Nanobody variants against the flagellar biosynthesis protein FlgN

The nanobody covered a largely helical surface of the flagellar biosynthesis protein FlgN, where hydrophobic side chains lie among charged and polar ones. All structures and binding effects described here were predicted by a model, and none was measured in the laboratory.

FlgN sequence: MNEFITVIEDLTELFQELIQIEQTKLEAVKKNRITYVEDCMNKEQAAILKLRGLERKRELCQEKLGFEGDTFQVILSKISGEEHIMLKGMFNTLSDHVRLFQEINDSARTMIEINLHKINTAINNSQDGTKKDKKQWGGQL

Starting nanobody: QLQLVESGGGLVQAGGSMRLSCAASRNIILYTVGWHRQAPGKQRELVAKISVSKTDYADSVKGRFTISRDNTKNTVYLQMNSLKVEDTAVYYCAARLLASDYEYWGQGTQVTVSS

A model of the two together, with the target as the first chain:
Amino acid sequence: MNEFITVIEDLTELFQELIQIEQTKLEAVKKNRITYVEDCMNKEQAAILKLRGLERKRELCQEKLGFEGDTFQVILSKISGEEHIMLKGMFNTLSDHVRLFQEINDSARTMIEINLHKINTAINNSQDGTKKDKKQWGGQL
Amino acid sequence: QLQLVESGGGLVQAGGSMRLSCAASRNIILYTVGWHRQAPGKQRELVAKISVSKTDYADSVKGRFTISRDNTKNTVYLQMNSLKVEDTAVYYCAARLLASDYEYWGQGTQVTVSS
């Protein structure tokens, strides 16, 4: 149980970090600070590697506790008392962080797509744009 | 609210190959995405799944099917090789966000394997 609680806390902290990265990325996109956007994307990639490790740890902890493949709601249905109240709060906090990250990430991706479209439109209106490499940011968070 | 649309199904001869696509309406890197199938008169079964941490396959398709993901297109693929008549089913894409209790389903695509 303690190892599982630690993993849920570590996931929550990772998503707090991801939220901050996304907020910084969104501001950098608005200000057309391309180097700062690229730095944020690199930090995202590093955080996704951490996420893979933490998710594997969560899966293993759940297996050890007899919760293999269970959703948080199913886990809560198997636990009672103070432990149920504590885990419910922890699961809700993590879920809220994940949703907030997704909202900001969607906003940042939309803004990047708009800026890329503006760049592509400018190139298409110019007959001298044949040698410029176009950046493709759509393959990352 | 995540929307999932399957495509790529149809008729194929036994021994052939087919690739199914599941296009998502938003970024799915944080989702566990699974392909399920339901043959007539049978229960729906998980065929393959992909998450941020791993991929898993049903024993009946190991070595023949490959699940993969293209995050730039918000799309999950199921490559089906060495198809058998027993693989005939409606194939469904389903997704569950990390800690969420919600599960999202596509409408399905028919795969028919003829002898």

Numbering is sequential along each chain and follows no antibody scheme. Each variant was made from the reference, the best design up to that point, and compared with it.

Swapping the nanobody's threonine 32 to valine in CDR1 and alanine 99 to glycine in CDR3 was expected to hurt. Position 32 made no consistent contact in either form. Ala99 had rested against FlgN Phe72, whereas Gly99 only grazed FlgN Ile48 in a different binding pose. Neither swap could be blamed alone, and the starting design remained the reference.

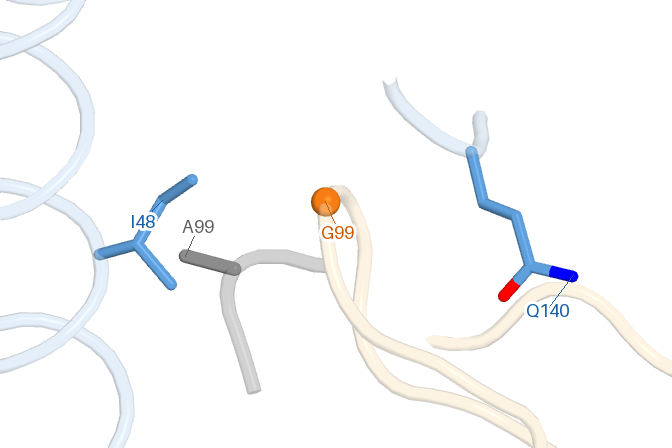
Alanine 99 to glycine near FlgN Ile48 and Gln140, with the old binder laid onto the new pose, the old side chain gray, the new residue orange and target residues blue. In every panel, a dashed line is a polar contact in that particular model; some don't hold up in repeat predictions, and the text doesn't count them.

Changing asparagine 27 to histidine in CDR1 and aspartate 101 to tyrosine in CDR3 gave a large predicted loss. Asn27 had only brushed the target, while Asp101 had hydrogen-bonded to FlgN Thr71 and lain against its Gln73. The model could not place this variant reliably, so its contacts offered no explanation.

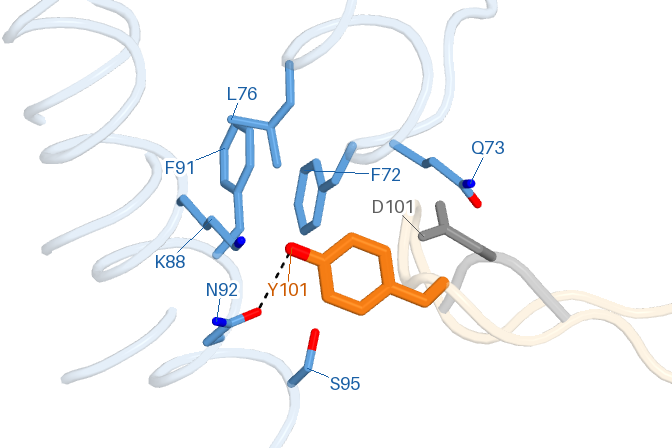
Aspartate 101 to tyrosine, with FlgN residues including Phe72, Gln73 and Phe91.

With valine 52 to isoleucine in CDR2 and alanine 99 to leucine, the nanobody was predicted to bind much more tightly. Val52 had met FlgN Leu51 and Glu55, with a backbone hydrogen bond to Arg52; Ile52 lay against the target's Arg52 and Glu55. Leu99 kept FlgN Phe72 and also reached its Arg58 and Leu94, and an unfavorable approach of binder Lys54 to FlgN Arg56 disappeared. The larger side chains may have buried more surface, though their shares were not separated. This variant became the reference.

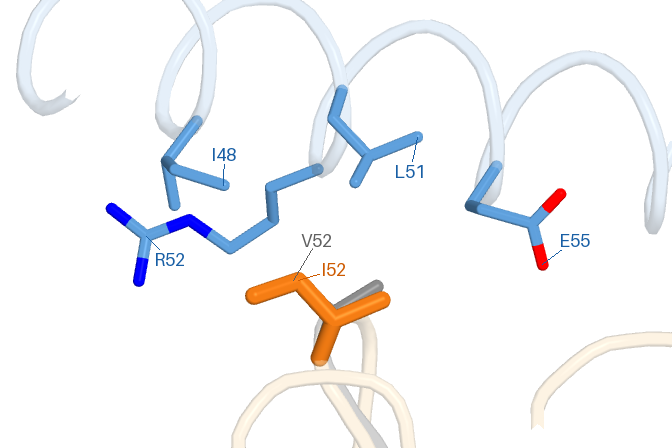
Valine 52 to isoleucine beside FlgN Ile48, Leu51, Arg52 and Glu55.

Tyrosine 31 to glutamine in CDR1, paired with leucine 97 to tyrosine in CDR3, was predicted to be strongly deleterious. Gln31 lost the faint contact Tyr31 had with FlgN Gln102. Leu97 had touched the target's Val98, Arg99 and Gln102, and tyrosine gave up Arg99. Binder Asn27 also lost a hydrogen bond to FlgN Asn105. Either swap could have unsettled the loops along this helix.

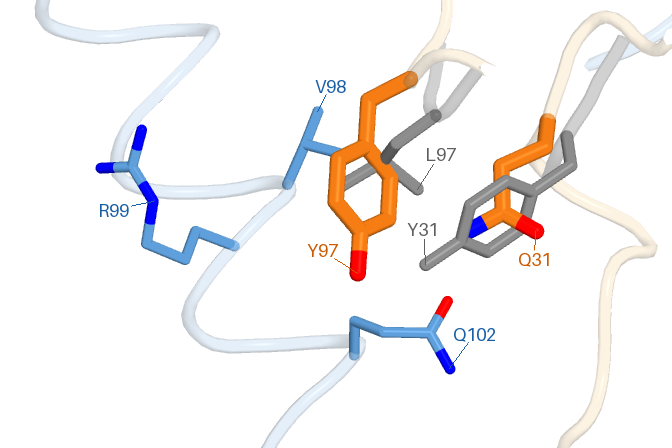
Leucine 97 to tyrosine and tyrosine 31 to glutamine, with FlgN Val98, Arg99 and Gln102.

On its own, leucine 99 to glycine brought a predicted gain. The leucine's contacts with FlgN Arg58, Phe72 and Leu94 gave way to a backbone hydrogen bond with its Ser95. Binder Arg96 now reached FlgN Thr71, and binder Leu98 reached FlgN Val98, suggesting that a flexible glycine let its neighbors settle. Glycine here was therefore not harmful in every setting, despite the first variant. The new reference carried Ile52 and Gly99.

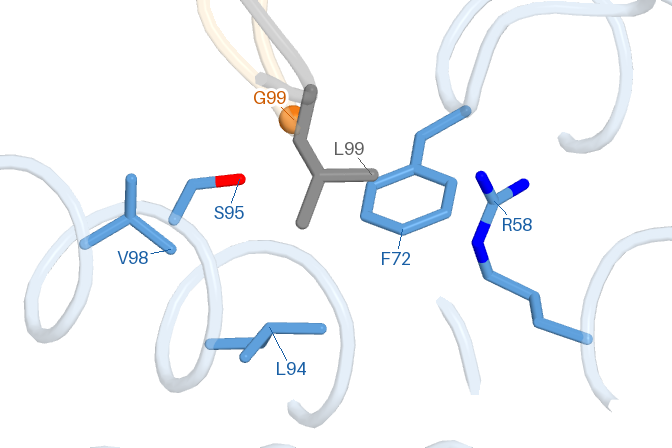
Leucine 99 to glycine among FlgN Arg58, Phe72, Leu94, Ser95 and Val98.

Shortening leucine 98 to valine in CDR3 made the nanobody much less likely to bind, by the model. Leucine had spanned FlgN Phe15, Glu55 and Val98; valine kept only the last, and the pose shifted. Hydrophobic character alone was apparently insufficient without the length to reach the phenylalanine.

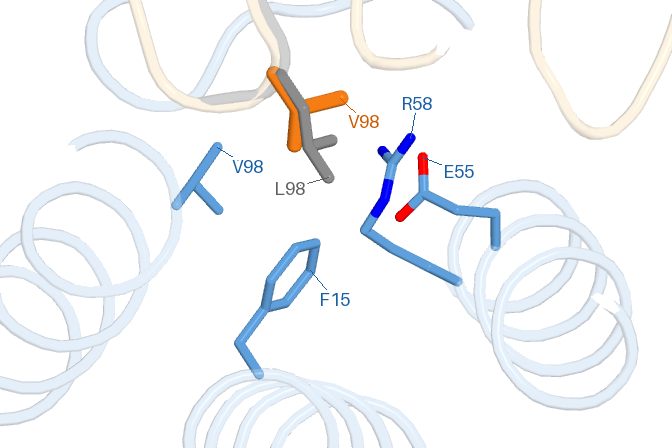
Leucine 98 to valine facing FlgN Phe15, Glu55, Arg58 and Val98.

The combination of arginine 96 to isoleucine in CDR3 and glycine 99 to tyrosine was predicted to be neutral. Tyr99 kept the backbone bond to FlgN Ser95, hydrogen-bonded to its Glu55 and nestled among target residues including Arg58, Phe72 and Leu94. However, position 96 left FlgN Thr71, binder Leu98 left FlgN Val98, and binder Asn27 and Asn74 lost hydrogen bonds to FlgN Arg109. Gains and losses may have cancelled, and the reference stayed.

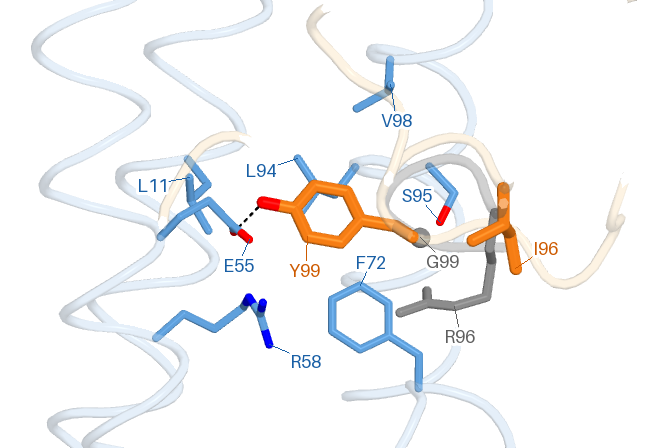
Glycine 99 to tyrosine and arginine 96 to isoleucine, with FlgN residues including Glu55, Arg58, Phe72 and Ser95.

Isoleucine 52 to threonine was expected to hurt badly. Threonine held on to FlgN Glu55 but lost the isoleucine's contact with the target's Leu51 and its backbone bond to Arg52. Binder Asn27 lost hydrogen bonds too, and a new salt bridge from binder Lys54 to FlgN Glu63 did not compensate. A smaller, polar side chain probably suited this leucine-lined spot poorly.

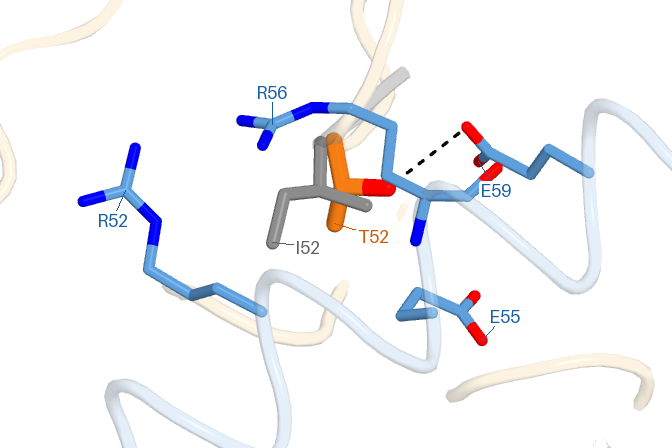
Isoleucine 52 to threonine near FlgN Arg52, Glu55, Arg56 and Glu59, with the old binder laid onto the new pose.

After a swap of asparagine 27 to aspartate, the nanobody was predicted to bind far more weakly. In the reference, Asn27 hydrogen-bonded to FlgN Asn105 and Arg109 and had a backbone bond to its Gln102. Aspartate merely skimmed these residues, and the binder's framework Asn71 and Asn74 let go of Arg109. A negative charge might seem attractive beside arginine, but aspartate's side chain cannot donate a hydrogen bond as the amide does, which this network may have required.

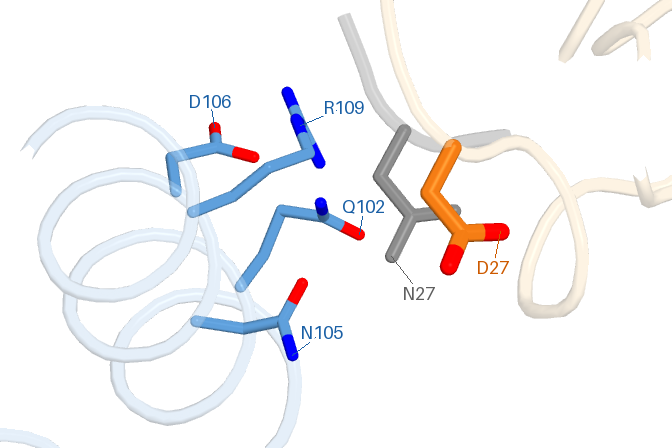
Asparagine 27 to aspartate beside FlgN Gln102, Asn105, Asp106 and Arg109.

Isoleucine 28 to valine in CDR1, together with glycine 99 to alanine, produced a large predicted loss. Neither residue at 28 engaged the target consistently. Ala99 traded the bond to FlgN Ser95 for contact and a backbone bond with its Phe72, while binder Asn27 lost its hydrogen bonds. Ile28 might support the shape of CDR1, but its role was not isolated.

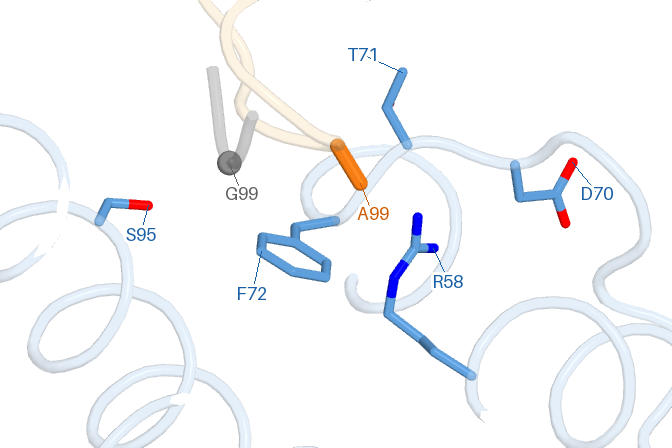
Glycine 99 to alanine, with FlgN Arg58, Asp70, Thr71, Phe72 and Ser95.

A variant with arginine 26 to tyrosine in CDR1 and serine 100 to phenylalanine in CDR3 was, by the model, far less likely to bind. Arg26 had formed salt bridges with FlgN Glu103 and Asp106, which uncharged tyrosine could not replace, and binder Asn27 again lost its bonds. Ser100 had only grazed FlgN Thr71, whereas Phe100 lay against the target's Phe72, Phe91, Leu94 and Ser95. That added hydrophobic contact did not rescue the pair.

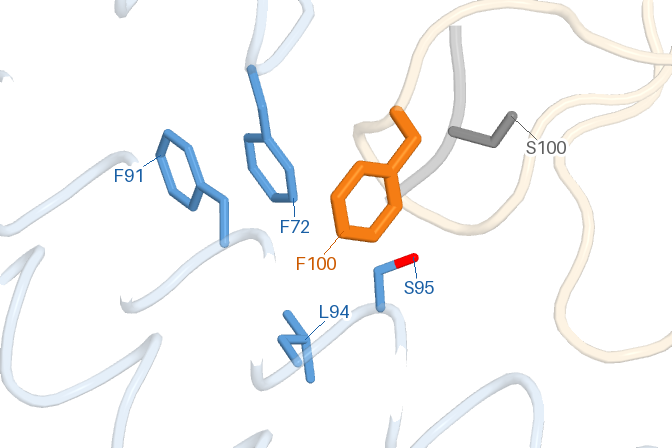
Serine 100 to phenylalanine among FlgN Phe72, Phe91, Leu94 and Ser95.

Trimming aspartate 101 to glycine was predicted to be deleterious. The hydrogen bond to FlgN Thr71 and the contact with its Gln73 went, leaving a faint touch on Thr71, and binder Asn27 and Asn71 lost bonds to FlgN Arg109. The aspartate seemed to tether CDR3 at this edge of the site.

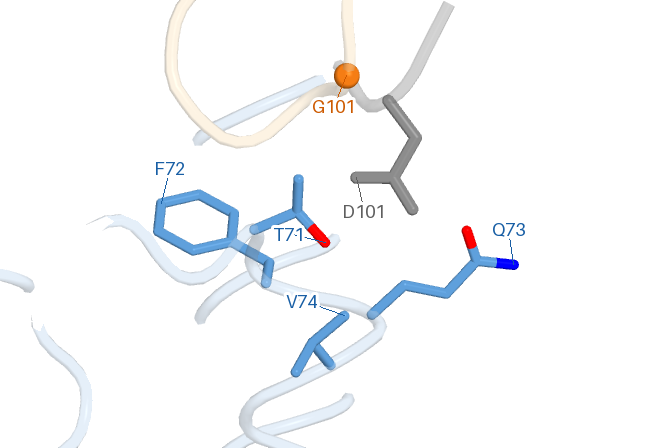
Aspartate 101 to glycine next to FlgN Thr71, Phe72, Gln73 and Val74.

Serine 100 to threonine was expected to hurt considerably. Where serine had hardly met the target, threonine pressed against FlgN Phe72 and Ser95, and binder Tyr102 gained a hydrogen bond to FlgN Arg99. Binder Gly99 switched its backbone bond from Ser95 to Phe72. The branched side chain may have displaced the loop, although the contacts did not fully explain so large an effect.

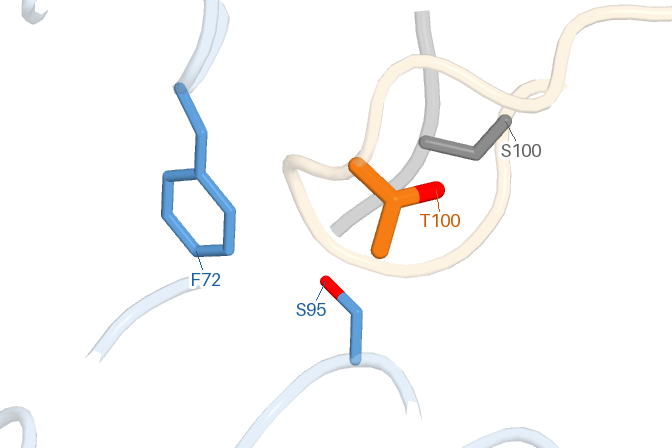
Serine 100 to threonine, with FlgN Phe72 and Ser95.

Swapping leucine 98 to asparagine and glycine 99 to isoleucine led to a steep predicted loss. Asn98 abandoned FlgN Phe15, Glu55 and Val98 for a backbone bond with its Phe72. Ile99 touched the target's Phe72, Ser95 and Val98 but lacked the glycine's hydrogen bond. The result fitted a need for leucine at 98, though both swaps may have contributed.

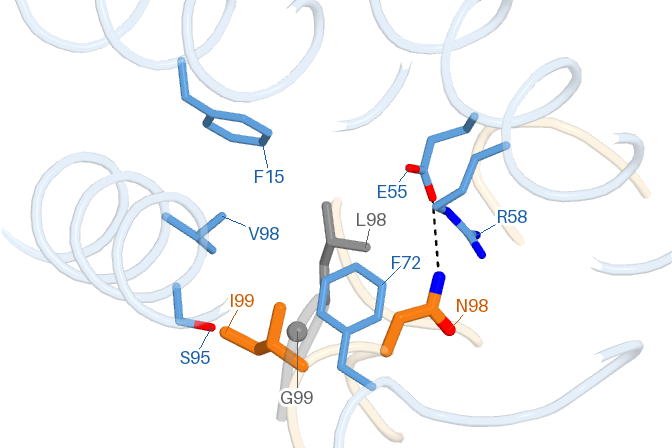
Leucine 98 to asparagine and glycine 99 to isoleucine, with FlgN residues including Phe15, Phe72, Ser95 and Val98.

With isoleucine 52 to histidine, binding was predicted to be much weaker. Like threonine, histidine retained FlgN Glu55 but lost the target's Leu51 and Arg52. The pose moved, and binder Asn27 lost its hydrogen bonds as other CDR1 residues found new partners. Since both a smaller and a bulkier polar residue fared poorly, this position appeared to prefer an aliphatic side chain.

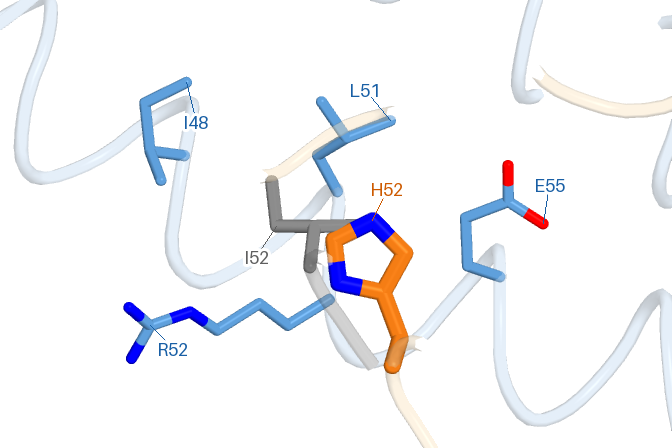
Isoleucine 52 to histidine beside FlgN Ile48, Leu51, Arg52 and Glu55.

Lysine 54 to arginine in CDR2, combined with glycine 99 to alanine, was predicted to be deleterious. Lys54 had rested on FlgN Glu59; arginine added a salt bridge there but came close to the target's positively charged Arg56. Ala99 kept the bond to FlgN Ser95 and added contact with its Phe72. Charge repulsion or a stiffer CDR3 could each have been responsible.

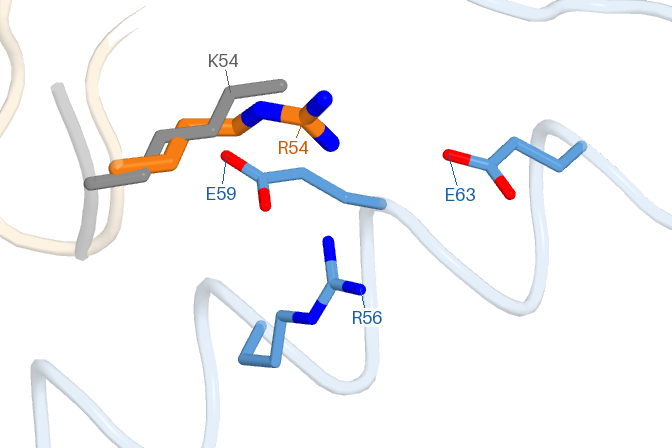
Lysine 54 to arginine near FlgN Arg56, Glu59 and Glu63.

The best design overall differed from the start by valine 52 to isoleucine and alanine 99 to glycine. It was predicted to bind much more tightly than the starting nanobody, with a confidently modelled interface.

Final nanobody: QLQLVESGGGLVQAGGSMRLSCAASRNIILYTVGWHRQAPGKQRELVAKISISKTDYADSVKGRFTISRDNTKNTVYLQMNSLKVEDTAVYYCAARLLGSDYEYWGQGTQVTVSS

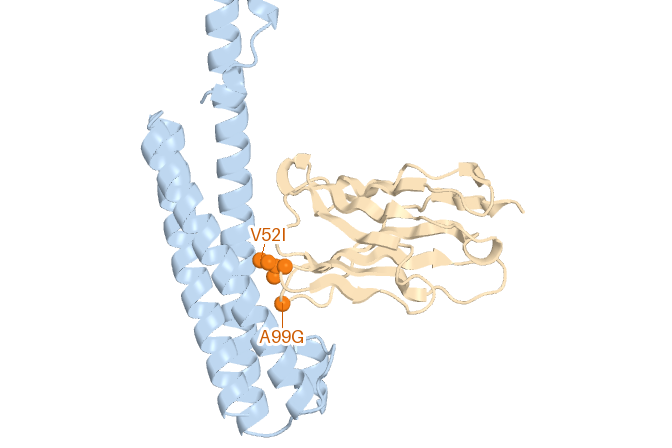
The final complex, with FlgN pale blue, the nanobody pale orange and the positions changed from the start as orange spheres.

The predictions favored an aliphatic center, with binder Leu98 reaching FlgN Phe15 and Val98, and binder Ile52 against FlgN Leu51 and Glu55. The nanobody's Leu30 and Leu97 added hydrophobic contact, though the former was never varied and the latter never alone. Around this center they favored polar anchors: the amide of Asn27 for FlgN Asn105 and Arg109, Asp101 for FlgN Thr71 and, on evidence from a paired swap only, Arg26 for FlgN Glu103 and Asp106.

In CDR3, the model preferred glycine to leucine at 99, although tyrosine was tolerated alongside isoleucine at 96, and it preferred serine to threonine at 100. It disfavored polar residues at 52, a shorter side chain at 98, an acid at 27 and removal of the side chain at 101. New contacts were a poor guide by themselves, since variants that gained them while loosening the hydrogen bonds of binder Asn27 were never predicted to improve on the reference.